The surface covered by this binder lies on the C-terminal helicase domain of TGBp1, the movement and silencing protein of Potato virus X. It consists of an exposed strand near the end of the chain, the helices beside it and the surrounding loops.

Target sequence: NSQEEGHLEITGIFKGPLLGKVIAIDSEAETTLSRHGVEFVKPCQVTGLEFPVVTIVSAAPIEEIGQSTLFYNAITRSKGLTYVRAGA

Starting sequence of the 90-residue minibinder: LAKEAIREIVEEAAKEQGVTKKDLVKESKGVYIFNRNRARIIPFVDGKPVLDVFLSKYEDVYKKLGLSKDEAFKQLIEALADLIREAKQQ

Structure prediction before any mutation:
Amino acid sequence: NSQEEGHLEITGIFKGPLLGKVIAIDSEAETTLSRHGVEFVKPCQVTGLEFPVVTIVSAAPIEEIGQSTLFYNAITRSKGLTYVRAGA
Amino acid sequence: LAKEAIREIVEEAAKEQGVTKKDLVKESKGVYIFNRNRARIIPFVDGKPVLDVFLSKYEDVYKKLGLSKDEAFKQLIEALADLIREAKQQ
């Protein structure tokens, strides 16, 4: 229940589409983004590429994300600002 | 250890900026702005910044600990995550 509701808040705080290159770092985030028609990539699809702005999306709360190798791989795709949408 | 020093930097920033444990719990589900090049994180609640941790101004600290900028940035994120986890347990 709460995980799906947390995913459904992906666009809430900015009241618009997710900014820059959207990178999903877990399968639950991928499912939610697909369900809402949001284009995204996985970290493996952008290895070695960099973007001026990146939005990282995860179903996991920040305390779990902070331990994730996929998260840090995604952060290195950003040349400037990174937005992180964490779960509850 | 390096982890302890970075943790103290985050705690000092929170104290200086008036960030409470309740604020940290609220930001755990919010949006975060990270700037890897400056080792900076800014969690948001309801569209407003809650805490601004700018590790780059402490370059002398993390260099003395033998950390690269990226290593210090990772530990900054880990320290924030640990503080949030601890705040949720109280």

All structures and binding effects described here were computed, so they are plausible estimates and not measurements. Each variant was built on the current lead, the best design up to that point, and compared with it.

## Variant 1: F34H

F34, on the binder's first strand, rested against target F71, I75 and V84 and made a backbone hydrogen bond with target T82. Under F34H, the predicted affinity moved downward, and the starting design remained the lead. The variant could not be placed reliably on the target. Histidine is smaller and more polar than phenylalanine, and probably suited this hydrophobic patch less well.

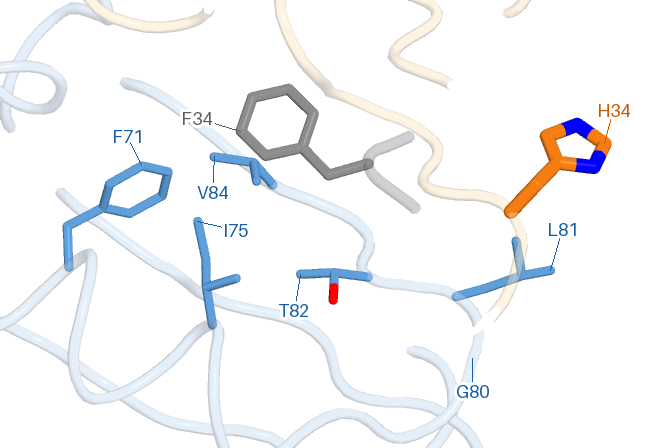
F34H laid onto the earlier design's pose, with the old side chain in gray, the new one in orange and target residues, including F71, I75 and V84, in blue. These views use one predicted model apiece and draw its polar contacts as dashes; a bond that most other predictions lack is treated as absent in the text.

## Variant 2: F34Y

F34Y added a hydroxyl to the same ring facing target F71, I75 and V84. Where this mutation was made, the modelled affinity slipped, so phenylalanine stayed. No dependable binding arrangement emerged. The patch may have had neither room nor a hydrogen-bonding partner for the hydroxyl.

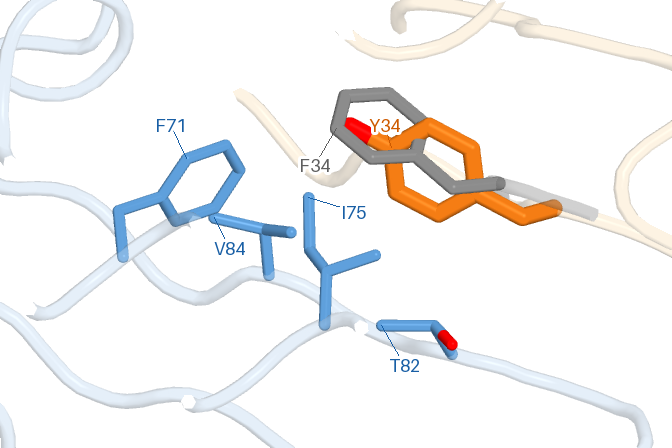
F34Y beside target F71, I75, T82 and V84.

## Variant 3: E27L, V31N and N35D

E27, in the binder's second helix, had no consistent contact with the target. On the first strand, V31 lay against target I13 and R85, while N35 grazed target G80 and L81. Once E27L, V31N and N35D were introduced, the binder was predicted to bind more tightly, and this variant became the current lead.

L27 brushed target I62, N31 met target F14, and D35 settled against target L81. Nearby, binder S28 gained hydrogen bonds with target I62 and E63, and binder K29 reached target G87, although binder K88 lost its packing against target E63. The segment leading into the strand may have been seated better, but no single mutation could be credited.

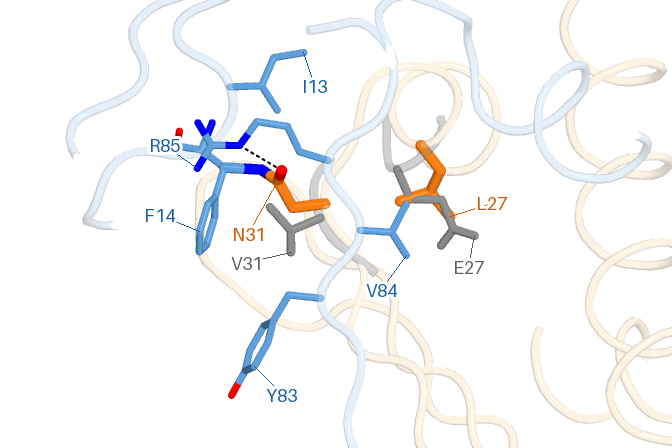
V31N and E27L, with target I13, F14, Y83, V84 and R85.

## Variant 4: S28R, Y32L and R85Y

Binder S28 hydrogen-bonded with target I62 and E63, and binder Y32 touched target I62 while pairing with the backbone of target V84. R85, in the binder's fourth helix, leaned on target E63 and bonded to its backbone. Against the current lead, S28R, Y32L and R85Y together lost heavily on predicted binding and were dropped.

The complex was too uncertain for its contacts to be read. Crowding at position 28, loss of the ring at 32 or loss of arginine at 85 could each have contributed.

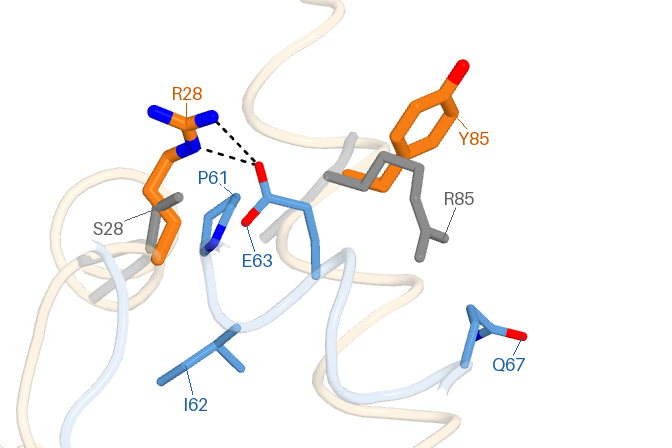
S28R and R85Y around target P61, I62, E63 and Q67.

## Variant 5: I84S

I84, in the binder's fourth helix, pressed against target E63. Under I84S, interaction with the target was predicted to be disfavoured, and isoleucine was kept.

Serine scarcely reached target E63. Binder S28 and R85 also lost their hydrogen bonds to that residue, and binder R36 came away from target T76. The bulk of isoleucine may have helped to position its neighbours.

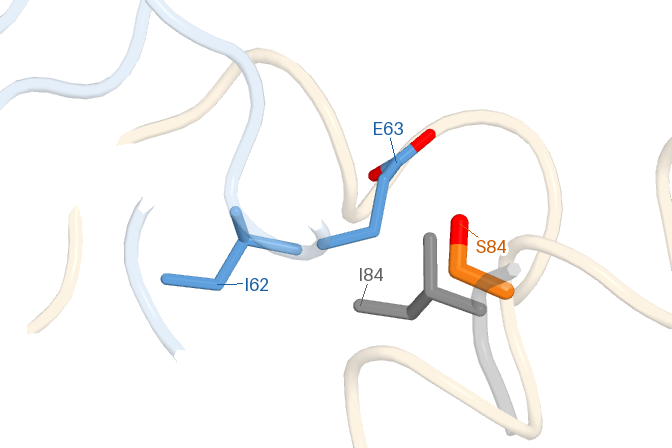
I84S near target I62 and E63.

## Variant 6: K29N

K29, in the loop before the binder's first strand, touched target G87. With K29N, the modelled binder held the target just as firmly, and the lead was unchanged. Asparagine made the same contact, suggesting that lysine's length and charge were not needed here.

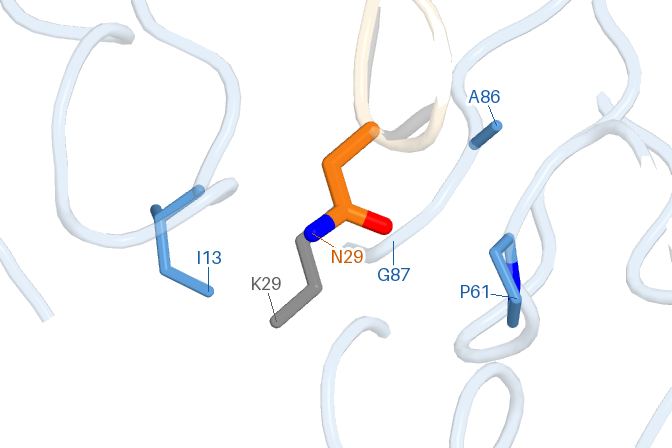
K29N with target I13, P61, A86 and G87.

## Variant 7: D35N and K74R

Binder D35 lay against target L81, and K74, in the binder's fourth helix, against target Y72. Under D35N and K74R, the computed affinity did not move appreciably, and neither was retained.

N35 only skimmed target G80, R74 stayed on target Y72, and binder R85 lost its packing against target E63. Unless the two mutations offset each other, aspartate at 35 was probably not essential to the gain in variant 3.

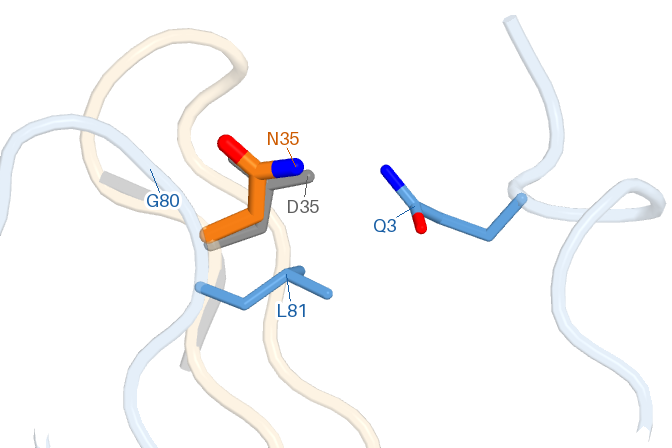
D35N with target Q3, G80 and L81, the old binder laid onto the new pose.

## Variant 8: N31F

Binder N31 contacted target F14. Where N31F was made, the expected affinity was preserved, and the lead kept asparagine. The new ring lay against target Y83 and R85 instead, and binder F34 added packing against target T82. Position 31 apparently could trade one set of neighbours for another with little net effect.

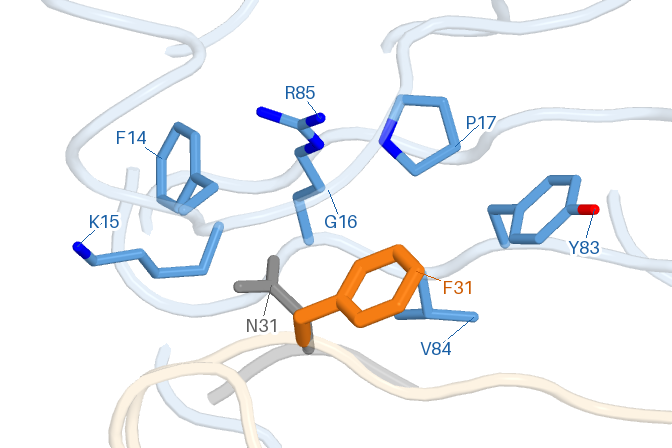
N31F among target residues including F14, Y83 and R85.

## Variant 9: F34S

F34S removed the binder ring that sat against target F71, I75 and V84. Once serine was in place, the binder was predicted to bind far more loosely, and the mutation was discarded. No trustworthy placement was found. Taken with histidine and tyrosine, this suggested that the site needed both bulk and a nonpolar surface.

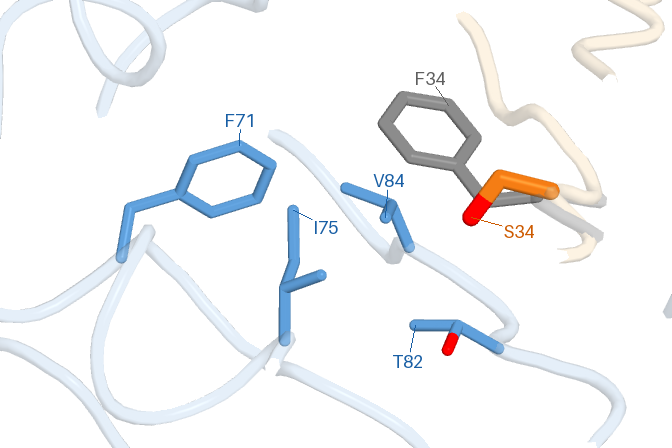
F34S beside target F71, I75, T82 and V84.

## Variant 10: K74V

Binder K74 rested on target Y72. Against the current lead, K74V likely tied on modelled binding and was not carried forward. Valine still touched target Y72, while binder R36 lost contact with target T76. The contact with the tyrosine did not appear to depend on a positive charge.

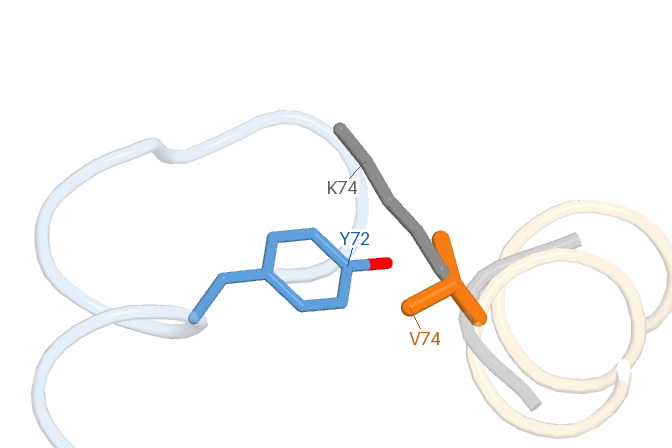
K74V next to target Y72.

## Variant 11: R85L

Binder R85 lay along target E63 and hydrogen-bonded to its backbone. Under R85L, the predicted interaction was essentially unaffected, so the lead stood.

Leucine kept the packing without the hydrogen bond. Binder N31 gained contact with the target's own R85, and binder R36 left target T76. The hydrogen bond may have been worth little, as is common where water competes for the same groups.

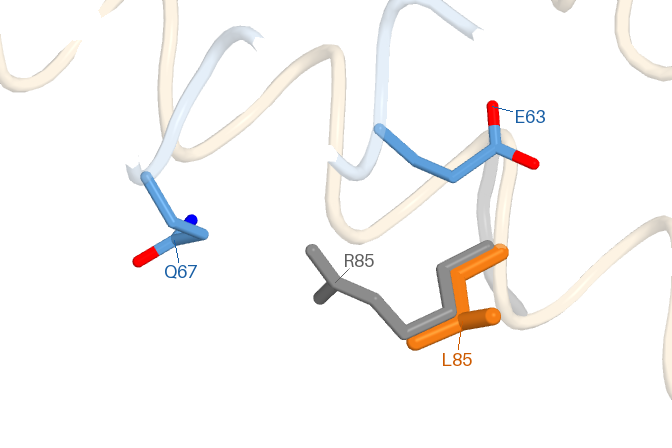
Binder mutation R85L with target E63 and Q67.

## Variant 12: K74N and K88R

On the binder's fourth helix, K74 touched target Y72 and K88 formed a salt bridge with target E63. With K74N and K88R, the binder was expected to hold the target about as firmly, and both lysines stayed.

N74 still met target Y72, and R88 kept the salt bridge while adding packing. Binder R36 lost contact with target T76, as did binder I84 with target E63. Both replacements seemed able to do the old residues' jobs.

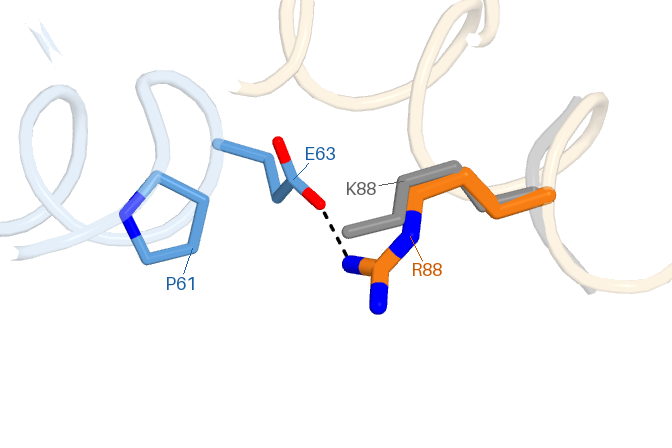
K88R with target P61 and E63.

## Variant 13: S28H and K29F

Binder S28 bonded to target E63 and the backbone of target I62, while binder K29 touched target G87. Under S28H and K29F, the predicted affinity moved downward, and the pair was set aside.

H28 kept both hydrogen bonds, and both new rings reached target P61, although binder I84 lost contact with target E63. These contacts did not readily explain the decline. The larger residues may have strained the turn into the strand.

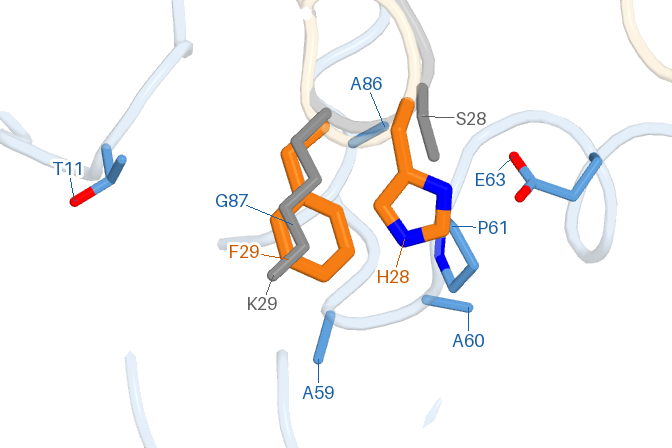
S28H and K29F among target residues including P61, E63 and G87.

## Variant 14: A14I and Y32F

A14, in the binder's first helix, made no lasting target contact. Binder Y32 touched target I62 and paired with the backbone of target V84. Where A14I and Y32F were made, the computed affinity climbed, giving a new lead.

F32 kept those interactions and also packed against target V84, while binder I84 lost contact with target E63. I14 stayed off the interface. Removing the hydroxyl plausibly suited the ring's nonpolar neighbours, but an effect of I14 on the binder's own fold could not be excluded.

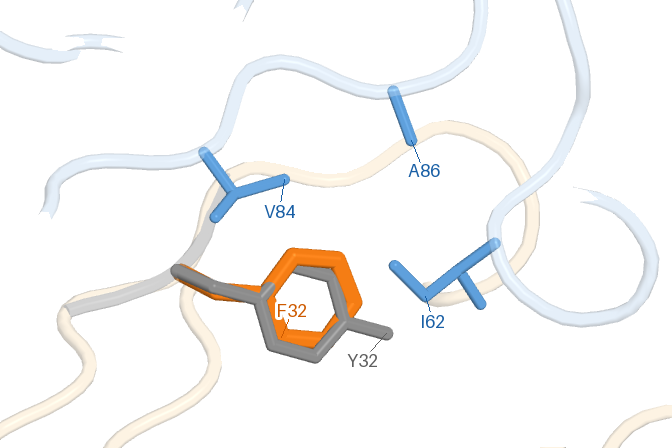
Y32F with target I62, V84 and A86.

## Variant 15: S28G and R36N

Binder S28 still bonded with target I62 and E63. R36, in the loop after the binder's first strand, hydrogen-bonded to the backbones of target S78 and G80. Once S28G and R36N were introduced, the modelled binder bound far more loosely, and the variant was rejected.

G28 lost both hydrogen bonds and made only glancing contacts. N36 kept the bond to target G80 and exchanged target S78 for bonds to target I75 and T82. Contacts gained by binder K29, K74 and I84 did not compensate. Flexible glycine may have loosened the end of the second helix, though R36N could have shared the blame.

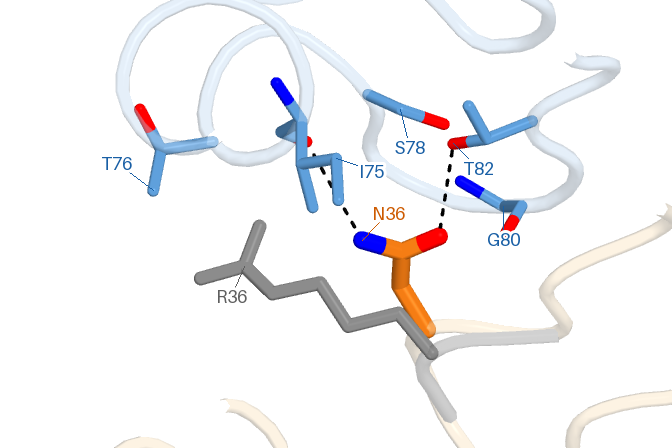
R36N with target I75, T76, S78, G80 and T82.

## Variant 16: K29M, G30M and F32Y

In the binder, K29 touched target G87, G30 made a backbone hydrogen bond with target A86, and F32 sat against target I62 and V84. Against the current lead, K29M, G30M and F32Y likely lost on predicted binding and were not kept.

All those contacts survived, and M29 added target P61 and A88, so the contacts left the result unexplained. A cost for restoring the hydroxyl would agree with variant 14, but the loop may also have needed glycine's backbone freedom.

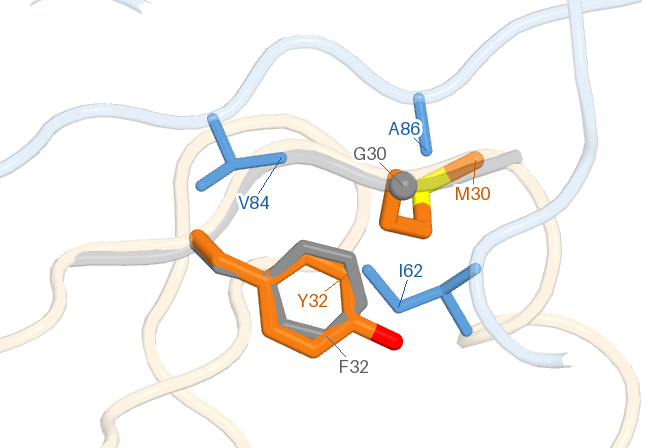
F32Y and G30M with target I62, V84 and A86.

## Variant 17: S28F and K29H

These mutations replaced the binder serine bonded to target I62 and E63 and the lysine touching target G87. Under S28F and K29H, the interaction was predicted to be strongly disfavoured, and the lead stood. Both new residues lay against target A88, and the hydrogen bonds were gone. The bulky pair probably displaced this segment.

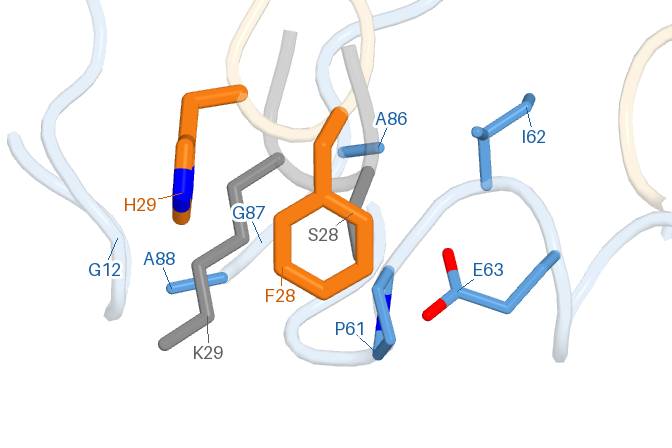
S28F and K29H among target residues including I62, E63, G87 and A88.

## Variant 18: F73L

F73, in the binder's fourth helix, had touched target I75 in the starting design but had no stable target contact in the current lead. With F73L, the binder was predicted to hold the target far more firmly, and this variant took the lead.

L73 only brushed target I75, and binder F34 lost its contact with that residue. These changes did not account for so large a gain. The smaller leucine may have let the binder's helix and strand fit together better.

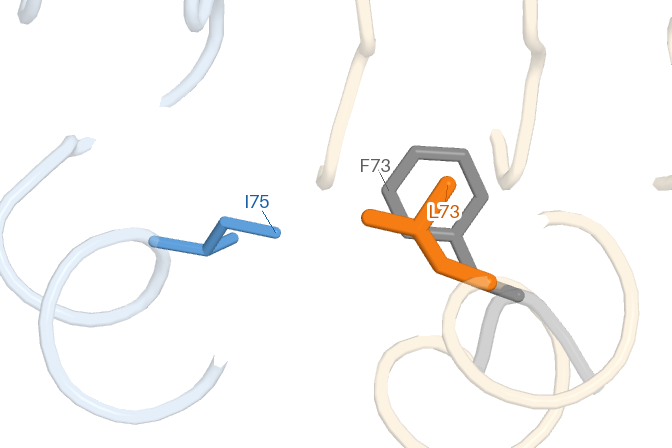
F73L next to target I75.

## The resulting design

Variant 18 was the best overall, with predicted binding far better than the start. It carried A14I, E27L, V31N, Y32F, N35D and F73L.

Final sequence: LAKEAIREIVEEAIKEQGVTKKDLVKLSKGNFIFDRNRARIIPFVDGKPVLDVFLSKYEDVYKKLGLSKDEALKQLIEALADLIREAKQQ

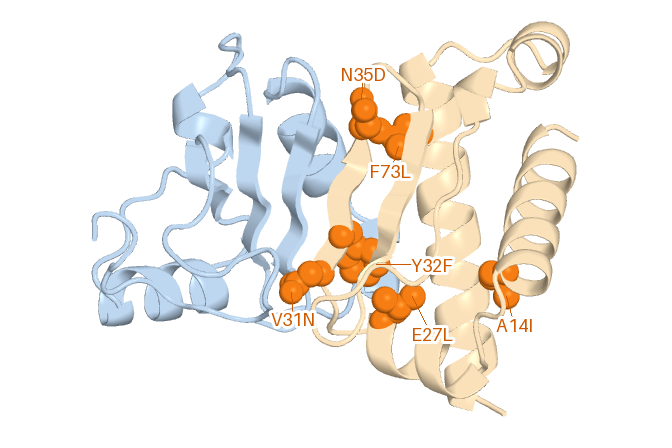
The whole final complex, with the target in pale blue, the binder in pale orange and side chains that differ from the start as orange spheres.

## What the predictions favoured

The favoured binder followed the target's exposed strand and adjoining loops, with backbone hydrogen bonds from binder G30, F32, F34 and R36 to target A86, V84, T82 and G80, respectively. The clearest side-chain preference was phenylalanine at binder position 34, against target F71 and V84. Phenylalanine also appeared preferable at 32, though it was never tested alone. On the binder's fourth helix, I77 covered target F71 and Y72, leucine was much better than phenylalanine at 73, and isoleucine was better than serine at 84.

Around target E63, the best design had a small hydrogen-bonding serine at binder position 28 and a positive residue at 88. Binder positions 29, 31, 74 and 85 each accepted a single substitution with little predicted effect.

The predictions argued against small or polar side chains at 34, including even tyrosine. They also cautioned against glycine or bulky residues at 28 and against replacing binder G30 or R36, although those mutations were only ever tried alongside others.